The target was the UPF0213 protein lp_2058 from Lactobacillales.

Target sequence (residues cited without a prefix): MASTSKPAASTTAIKKYYFYVLLCADQTLYGGFTDNLQRRLATHNAGKGAKYTRVRSRRPLQLIYHETFTDKSSALKAEYAFKHQSRAAKLKYLSAHDVKI

Starting antibody Fv (heavy chain H: and light chain L:, each numbered sequentially): VH: QVQLQQSGPRLVRPSQTLSLTCAISGDSISSGGNTLSWIRQSPSRGLEWLGRTVVRFSGANDYAVSVKSRITVNPDTSRNQFTLQLNSVTPEDTALYYCARLGVNDDDTPTYFDYWGQGTLVTVSS VL: QSALTQPASVSGSPGQSITISCTGTSSDIGDYDLVSWYQQHPDKAPKVLLYEVSKRPSGVSSRFSGSKSGNTASLTISGLQAEDQADYHCSSDAEEEPYVFGGGTKLTVL

Predicted complex (target, then binder):
């Protein structure tokens, strides 16, 4: 009697993580990490995000850049590296990725 | 060197619309992340921020609650200018009106109004 | 009406130090370090002296210093000079309203 069980085809979607950059309404830059860009942007714009983006003059925010990763640690490293730069270095990095402010 | 030059009428009748223009020289309002504001000053209220336009993102226009129903601030990129429209004015709108640009600091830190127009004293009177 | 309270006037003699206070709420001042100070001479537009409580833009004299304690920010002018006679305005950038100003303080140099 042959086995009738057949393993279900794997349909595992690769979990994606994002390093992202927002342009604030006061023209400052905010770097962040998320697994859902549109939800996180909406949270920031509602004034319910990070303390930095709760300041009214910094809202609304515009998503101007992101990088996609399949590894959470890599996305967090990218966020950290971006956030720990001067404004000039941040702008140079964005320009090198065809983002003009 | 960046300069802001204001123009517009100095006398407006009650119920009419106050319209002012601010021309920017020494920089393009389309370049960089310019945030452009109108601020007024009166003896009774001091300095009062009225509203802003953000040229790169028109959805970021914002207005003070006290005037929100009557105010519009718009860029005019072809003339390198931005404008104030304040509808239905009353004598309480008599003030010295300034345009101002929000500065951007090298350390990516909170900003301040680094350039101001010369001011326009607007009287609302019959 | 102003959300930030300043004294209407202060005075001092040349060479002395004076302090101007600016008091708001926790959401205006206490919870954030987003206070700025502007100097305004007669018939002139305001000019920034300090931002982020105590930071000076390039070209502003070190005689101007700032601090914050609780819900009160302070501007201190040391070595008072005749040219310091002007109006001084504080502002805060806050969660509920952008760019709230104090009522202003007239400094007289005697």
């Amino acid at each position: 009697m042959a086995s009738t069980s057949k393993p279900a085809a794997s349909t595992t979607a690769i979990k994606k993580y994002y390093f992202y950059v927002l342009l604030c309404a006061d023209q400052t830059l905010y770097g962040g990490f998320t697994d859902n860009l549109q939800r996180r942007l909406a949270t920031h714009n509602a004034g319910k995000g990070a303390k930095y983006t709760r300041v009214r003059s910094r809202r609304p925010l515009q998503l101007i850049y992101h990088e996609t990763f399949t590894d959470k640690s890599s996305a967090l490293k990218a966020e950290y590296a971006f956030k720990h730069q001067s404004r000039a270095a941040k702008l140079k990095y964005l320009s090198a990725h065809d983002v003009k402010i | 060197q960046v300069q802001l030059q204001q123009s517009g009428p100095r006398l407006v009748r009650p119920s009419q619309t106050l319209s002012l223009t601010c021309a920017i020289s020494g920089d393009s309002i389309s370049s960089g992340g310019n945030t452009l504001s109108w601020i007024r000053q009166s003896p009774s209220r001091g300095l009062e921020w009225l509203g802003r336009t953000v040229v790169r993102f028109s959805g970021a226009n914002d207005y003070a609650v006290s005037v929100k129903s009557r105010i519009t601030v718009n860029p005019d990129t072809s003339r390198n200018q931005f404008t104030l429209q304040l509808n239905s004015v009353t004598p309480e709108d008599t003030a010295l009106y300034y345009c101002a640009r929000l500065g951007v600091n090298d350390d990516d830190t909170p900003t301040y109004f680094d350039y101001w127009g010369q001011g326009t004293l607007v009287t609302v009177s019959s | 009406q102003s959300a930030l309270t300043q004294p209407a006037s202060v005075s001092g003699s040349p060479g002395q130090s004076i302090t101007i206070s600016c008091t708001g709420t926790s959401s205006d001042i206490g919870d954030y370090d987003l206070v700025s100070w502007y100097q305004q001479h007669p018939d002139k537009a305001p000019k920034v002296l300090l931002y982020e409580v105590s930071k000076r833009p390039s070209g502003v004299s070190s005689r101007f210093s700032g601090s914050k304690s609780g819900n009160t920010a302070s501007l201190t002018i040391s070595g008072l000079q005749a040219e310091d006679q002007a109006d001084y305005h504080c502002s805060s950038d806050a969660e509920e309203e952008p760019y709230v100003f104090g009522g202003g303080t007239k400094l007289t140099v005697l």

All structures were computed, and every binding outcome is a prediction from a modelled interface, not a measurement.

The L:D93->L variant brought neither gain nor loss in predicted binding relative to the starting design. In CDR-L3, the aspartate had rested against target V55 and hydrogen-bonded to S57. Leucine kept the V55 contact but could not form the bond, while H:F57 gained a contact with L61. Nonpolar packing may have offset the lost bond. The starting design remained the running best.

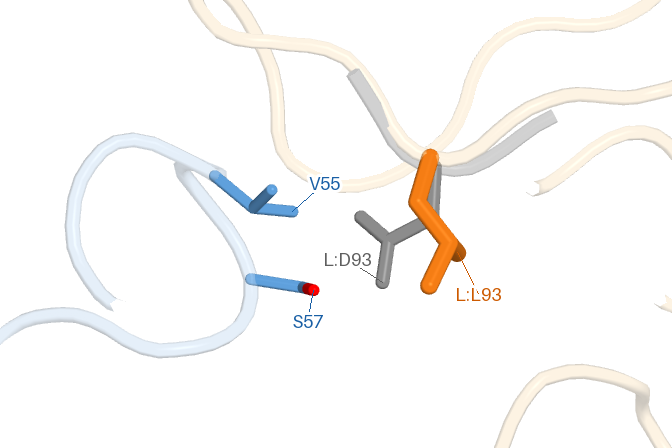
L:D93->L beside target V55 and S57, with the old side chain in gray, the new one in orange and target residues in blue. Throughout, dashed lines are the polar contacts of just the one model drawn; the discussion ignores those that don't recur across predictions.

The binder was next changed by H:T35->A + H:F57->Q, and a severe impairment of predicted binding followed. H:T35 in CDR-H1 had hydrogen-bonded to the backbone of A25, and H:F57 in CDR-H2 had lain against P60 and Q62. The variant could not be placed reliably on the target. Loss of the hydroxyl, the aromatic ring or both could have been responsible.

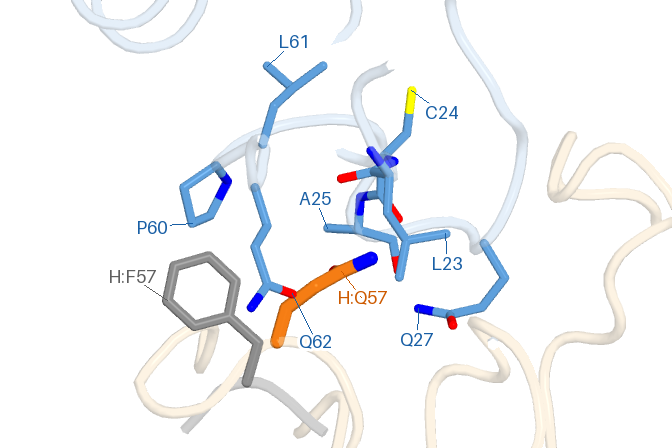
H:F57->Q, laid onto the earlier design's pose, near target A25, P60, L61 and Q62.

For H:G33->L + L:E95->D, computed binding was essentially unaltered. In CDR-H1, leucine reached L23 and Q27, where glycine had only grazed Q27. In CDR-L3, the shorter acid exchanged packing against R54 for a hydrogen bond from its backbone to R59. H:T35 also met Q27 and H:F57 met L61, but the added contacts gave no net benefit, and the pair was not kept.

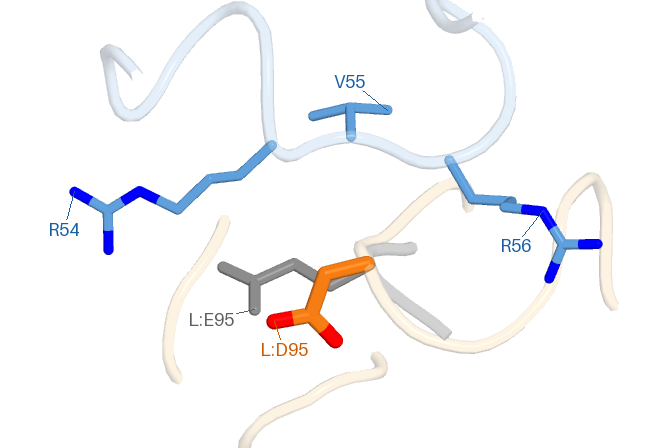
L:E95->D with target R54, V55 and R56.

The H:T111->V + L:P98->Y variant was predicted to bind worse and was dropped. Neither residue at H:111, in CDR-H3, touched the target consistently. Tyrosine in CDR-L3 retained the proline's contacts with R56 and S57 and added a hydrogen bond to R56. However, framework residue H:D62 lost its salt bridge to that arginine, and H:A60 lost contact with P60. These losses may have outweighed the new bond, although neither mutation was tested alone.

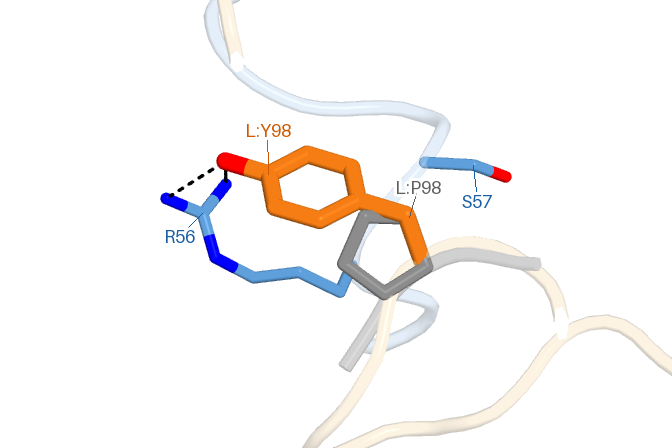
L:P98->Y with target R56 and S57.

Changing the binder by L:Y32->T impaired predicted binding. The CDR-L1 tyrosine had packed against K51 and V55, whereas threonine made no lasting contact. The smaller side chain was probably unable to reach the nonpolar surface that a lysine's carbon chain and a valine offer to a ring.

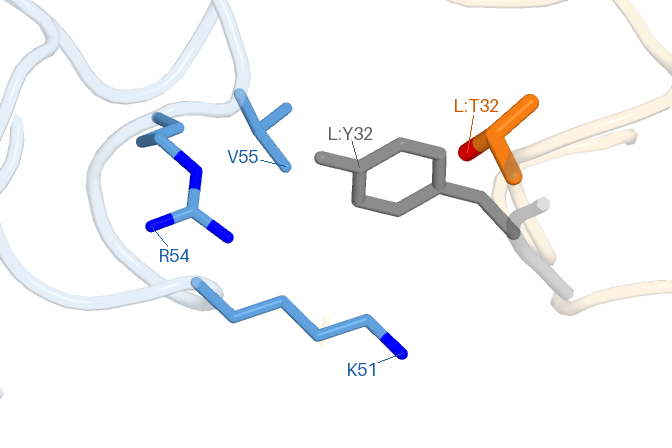
L:Y32->T with target K51, R54 and V55.

For H:T35->H + L:P98->T, computed binding was far weaker. The original residues had supplied a hydrogen bond to the A25 backbone and packing against R56 and S57, respectively. No dependable model of the new complex emerged. Histidine may have been too bulky for the threonine's site, or removing proline may have loosened CDR-L3.

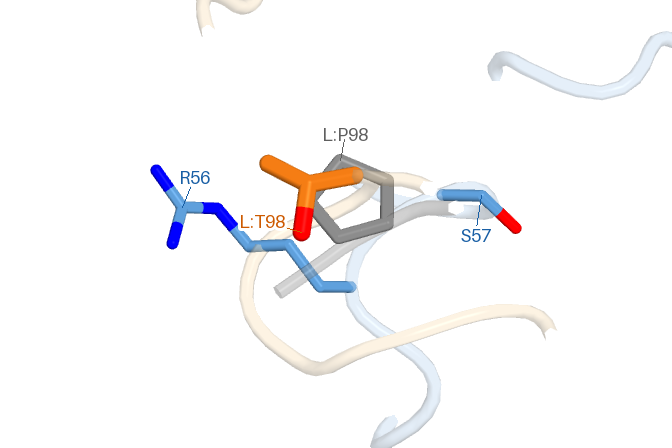
L:P98->T, laid onto the earlier design's pose, with target R56 and S57.

The H:V104->F + L:E95->D variant was discarded, with much worse predicted binding. H:V104 in CDR-H3 had sat against Q27 and R87, and L:E95 against R54, but the variant's own contacts were too uncertain to assign. Because L:E95->D had been tolerated in an earlier pairing, crowding by phenylalanine seemed the likelier cause, though it was not isolated.

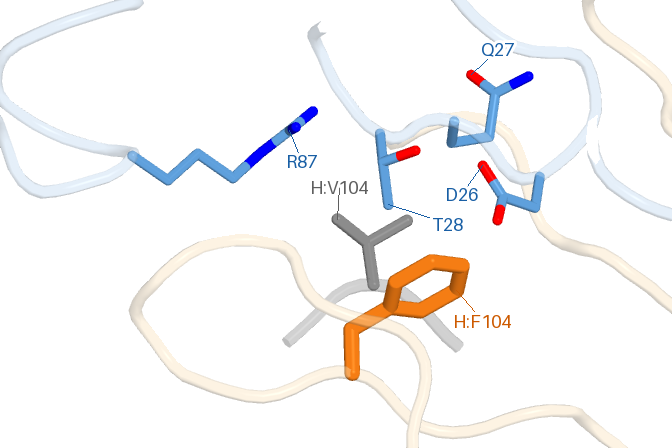
H:V104->F with target D26, Q27, T28 and R87.

When the binder was changed by H:A60->S, modelled binding suffered. Both residues at this CDR-H2 position touched P60, and H:F57 gained a contact with L23. A hydroxyl may be less suited than a methyl group to the proline ring, but the contacts did not explain the decline.

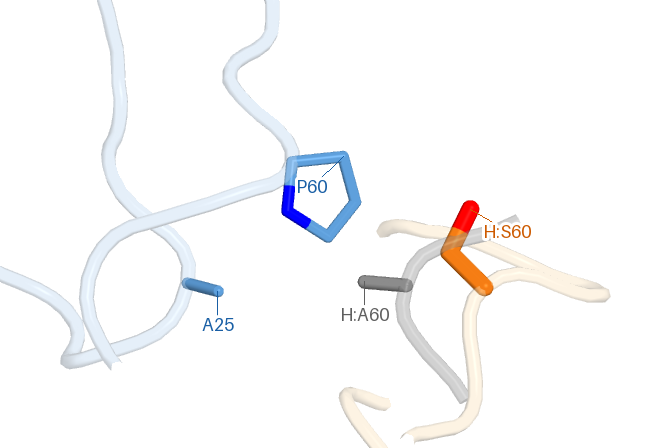
H:A60->S with target A25 and P60.

Computed binding for L:Y99->F was about the same as for the running best. Both rings at this CDR-L3 position lay against S57, and H:F57 picked up L61. The tyrosine hydroxyl therefore appeared dispensable, but the mutation was not carried forward.

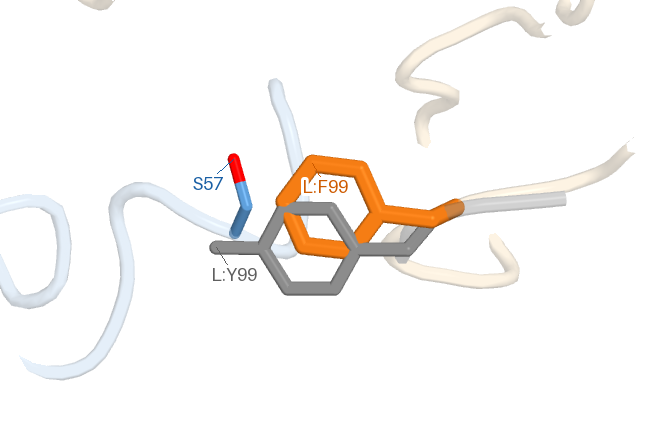
L:Y99->F with target S57.

The H:D106->W + L:P98->N variant was predicted to bind far worse and was rejected. H:D106 in CDR-H3 had shared a backbone-to-backbone hydrogen bond with R87, and L:P98 had contacted R56 and S57. The variant had no well-defined binding position. A backbone bond needs no particular side chain, but either the large indole or the loss of proline could have altered a loop's shape.

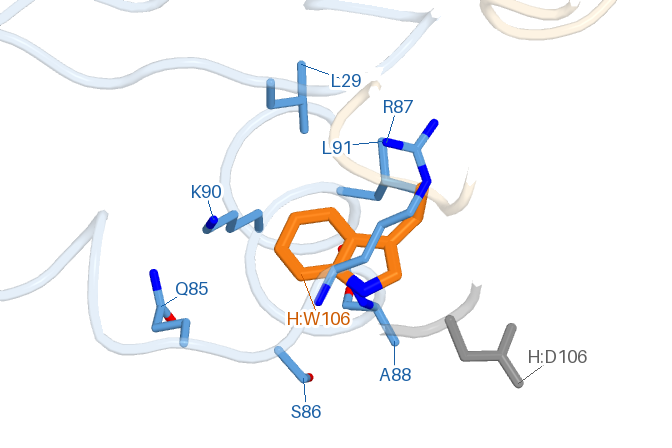
H:D106->W, laid onto the earlier design's pose, near target L29, S86, R87 and K90.

The binder was then changed by H:G33->T, with no net effect on predicted binding. Threonine packed against Q27 and I101, where glycine had scarcely reached Q27. As with leucine earlier, extra contact from this position brought no evident advantage, and glycine stayed.

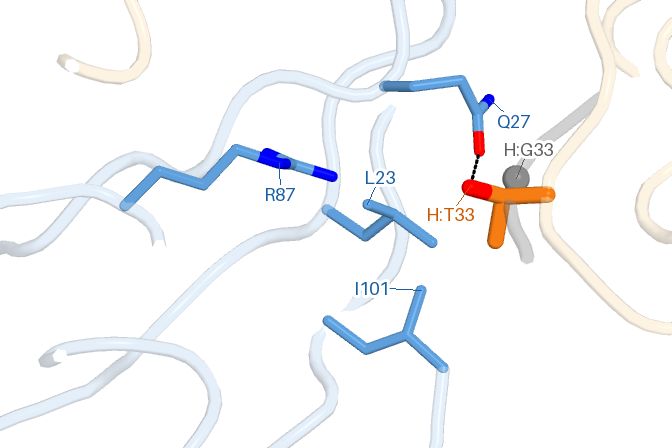
H:G33->T with target L23, Q27, R87 and I101.

For H:V54->L + H:T111->S, computed binding was tighter, and the variant became the running best. In CDR-H2, valine had only brushed A25 and Q27, whereas leucine packed against A25 and P60. H:111 still had no stable contact. Elsewhere, H:T35 gained Q27 and H:F57 gained L23, while H:A60 left P60 and H:R52 came near the like-charged target R56. The leucine's longer reach to a nonpolar patch was a plausible explanation, but a contribution from serine could not be excluded.

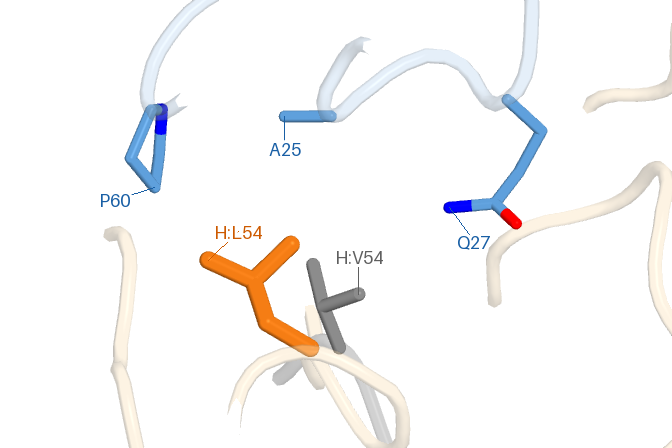
H:V54->L with target A25, Q27 and P60.

The H:D106->Q + L:D31->G variant was predicted to bind better and was kept as the running best. H:106 retained its backbone hydrogen bond with R87, and L:31 in CDR-L1 retained the one from its backbone to K51. The only contact change was that H:V104 no longer touched T28, which left the gain unexplained. Both positions bonded through their main chains, consistent with neither acidic side chain being needed.

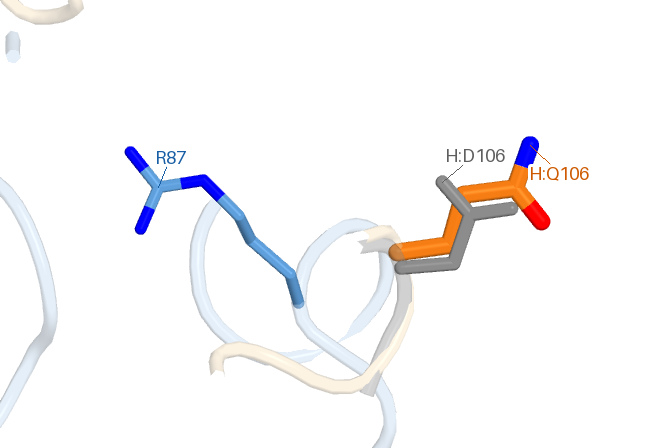
H:D106->Q with target R87.

Changing the binder by H:R52->T + L:A94->Q sharply impaired predicted binding. Despite the nearby positive charge of target R56, the CDR-H2 arginine had packed against S57 and hydrogen-bonded to the backbones of S57 and R59. L:A94 in CDR-L3 had bonded backbone to backbone with R56. The new complex could not be modelled with confidence. Threonine was probably too short to replace the arginine's bonds, though glutamine may also have disturbed the site.

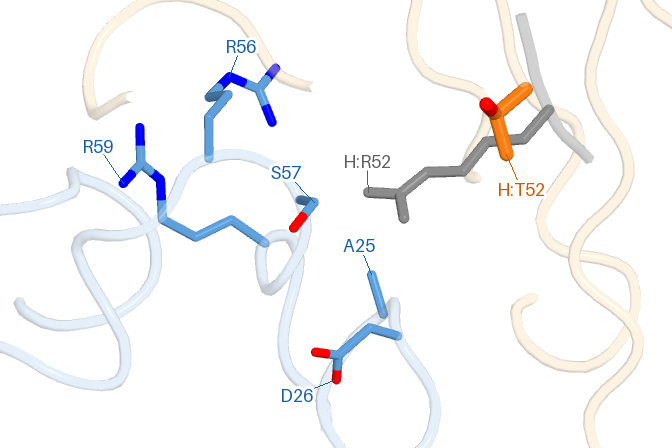
H:R52->T with target A25, D26, R56, S57 and R59.

Weaker binding was computed for L:D93->I. In the running best, aspartate touched V55 and S57 and hydrogen-bonded to S57; isoleucine kept only V55. In CDR-H3, H:Q106 also lost its bond to R87, and H:D108 lost both its bond and its packing with L29. Leucine had given up the S57 bond without penalty, so isoleucine's branching near the backbone, or the intervening mutations, may have made the difference.

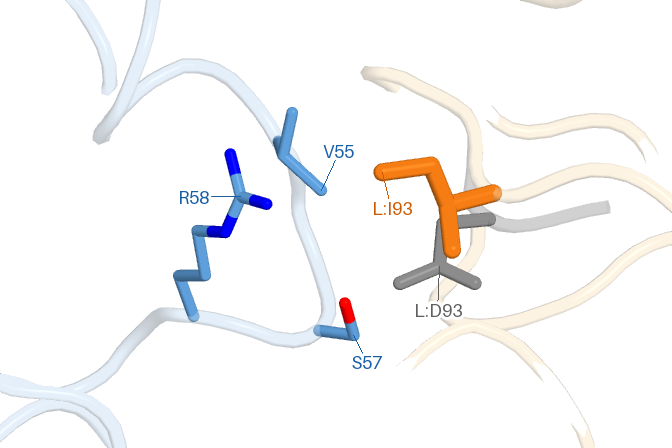
L:D93->I with target V55, S57 and R58.

The H:R52->G + H:D108->S variant was dropped, its predicted binding being far worse. Besides removing the arginine that bonded to S57 and R59, it replaced a CDR-H3 aspartate that formed salt bridges with R87 and K90, bonded to the L29 backbone and packed against T28 and L29. No reliable placement was found. Both lost side chains looked like polar anchors, but their effects could not be separated.

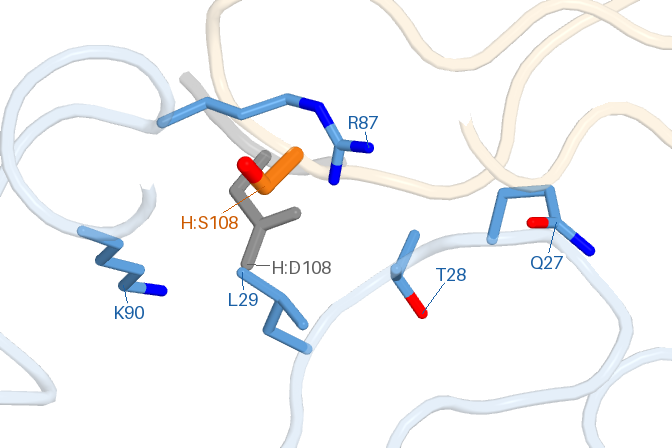
H:D108->S, laid onto the earlier design's pose, with target T28, L29, R87 and K90.

The binder was changed by H:G32->S + L:G31->R, with no net effect on modelled binding. The CDR-H1 glycine had been marginally in touch with Q27 and I101, and serine made no persistent contact. Arginine at L:31 preserved the backbone bond to K51, as aspartate and glycine had. Neither mutation was retained.

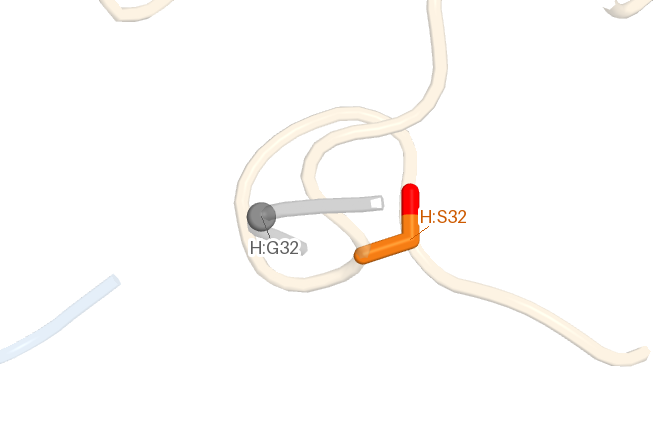
H:G32->S, with the old binder laid onto the new pose and no target residue close enough to be drawn.

Tighter binding was computed for H:P110->S, which was carried forward. The CDR-H3 proline had packed against T28, whereas serine only skimmed T28 and R58. New hydrogen bonds appeared elsewhere: from the H:T109 backbone to R58, from the H:T35 backbone to Q27, and from H:R56 to Q62. Removing the proline's rigid ring may have let the loop and its neighbours settle more closely onto the target.

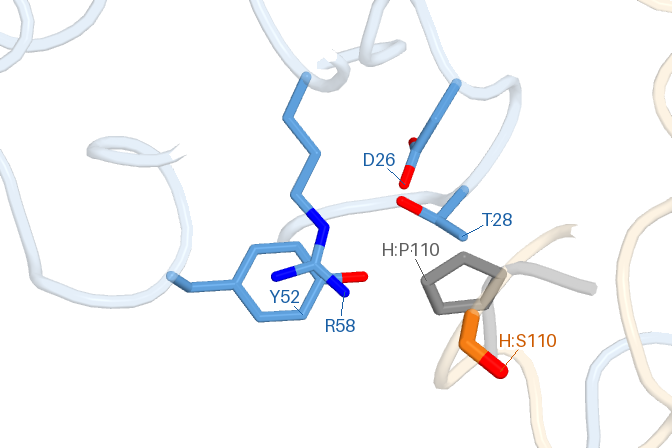
H:P110->S with target D26, T28, Y52 and R58.

This variant was the best design overall, carrying H:V54->L + H:D106->Q + H:P110->S + H:T111->S + L:D31->G. It was predicted to bind far better than the starting design, and its interface was modelled with confidence.

Final sequence: VH: QVQLQQSGPRLVRPSQTLSLTCAISGDSISSGGNTLSWIRQSPSRGLEWLGRTLVRFSGANDYAVSVKSRITVNPDTSRNQFTLQLNSVTPEDTALYYCARLGVNQDDTSSYFDYWGQGTLVTVSS VL: QSALTQPASVSGSPGQSITISCTGTSSDIGGYDLVSWYQQHPDKAPKVLLYEVSKRPSGVSSRFSGSKSGNTASLTISGLQAEDQADYHCSSDAEEEPYVFGGGTKLTVL

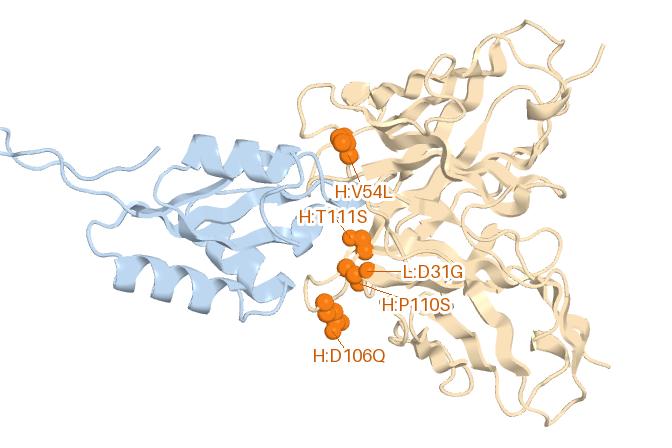
The whole final complex, with the target in pale blue, the binder in pale orange and side chains that differ from the start as orange spheres.

Taken together, the predictions favored a binder that combined polar anchors with nonpolar packing. The anchors were an acid at H:108 facing target R87 and K90, another at H:62 facing R56, an arginine at H:52 reaching the backbone around S57, and a small hydrogen-bonding residue at H:35 beside A25. Packing came from leucine at H:54 and an aromatic ring at H:57 around P60, a compact hydrophobe at H:104, and aromatic rings at L:32, against K51 and V55, and L:99, against S57. Many of these preferences rested on modelled contacts or paired mutations, whereas single mutations directly supported tyrosine over threonine at L:32 and serine over proline at H:110. H:106 and L:31 bonded through their backbones and needed no negative charge.

The predictions argued against serine at H:60 and isoleucine at L:93 and, less directly, against shortening the anchors, enlarging H:104 or replacing L:P98, which fared worse in every pairing tried. Adding side-chain contacts at H:33 brought no predicted benefit.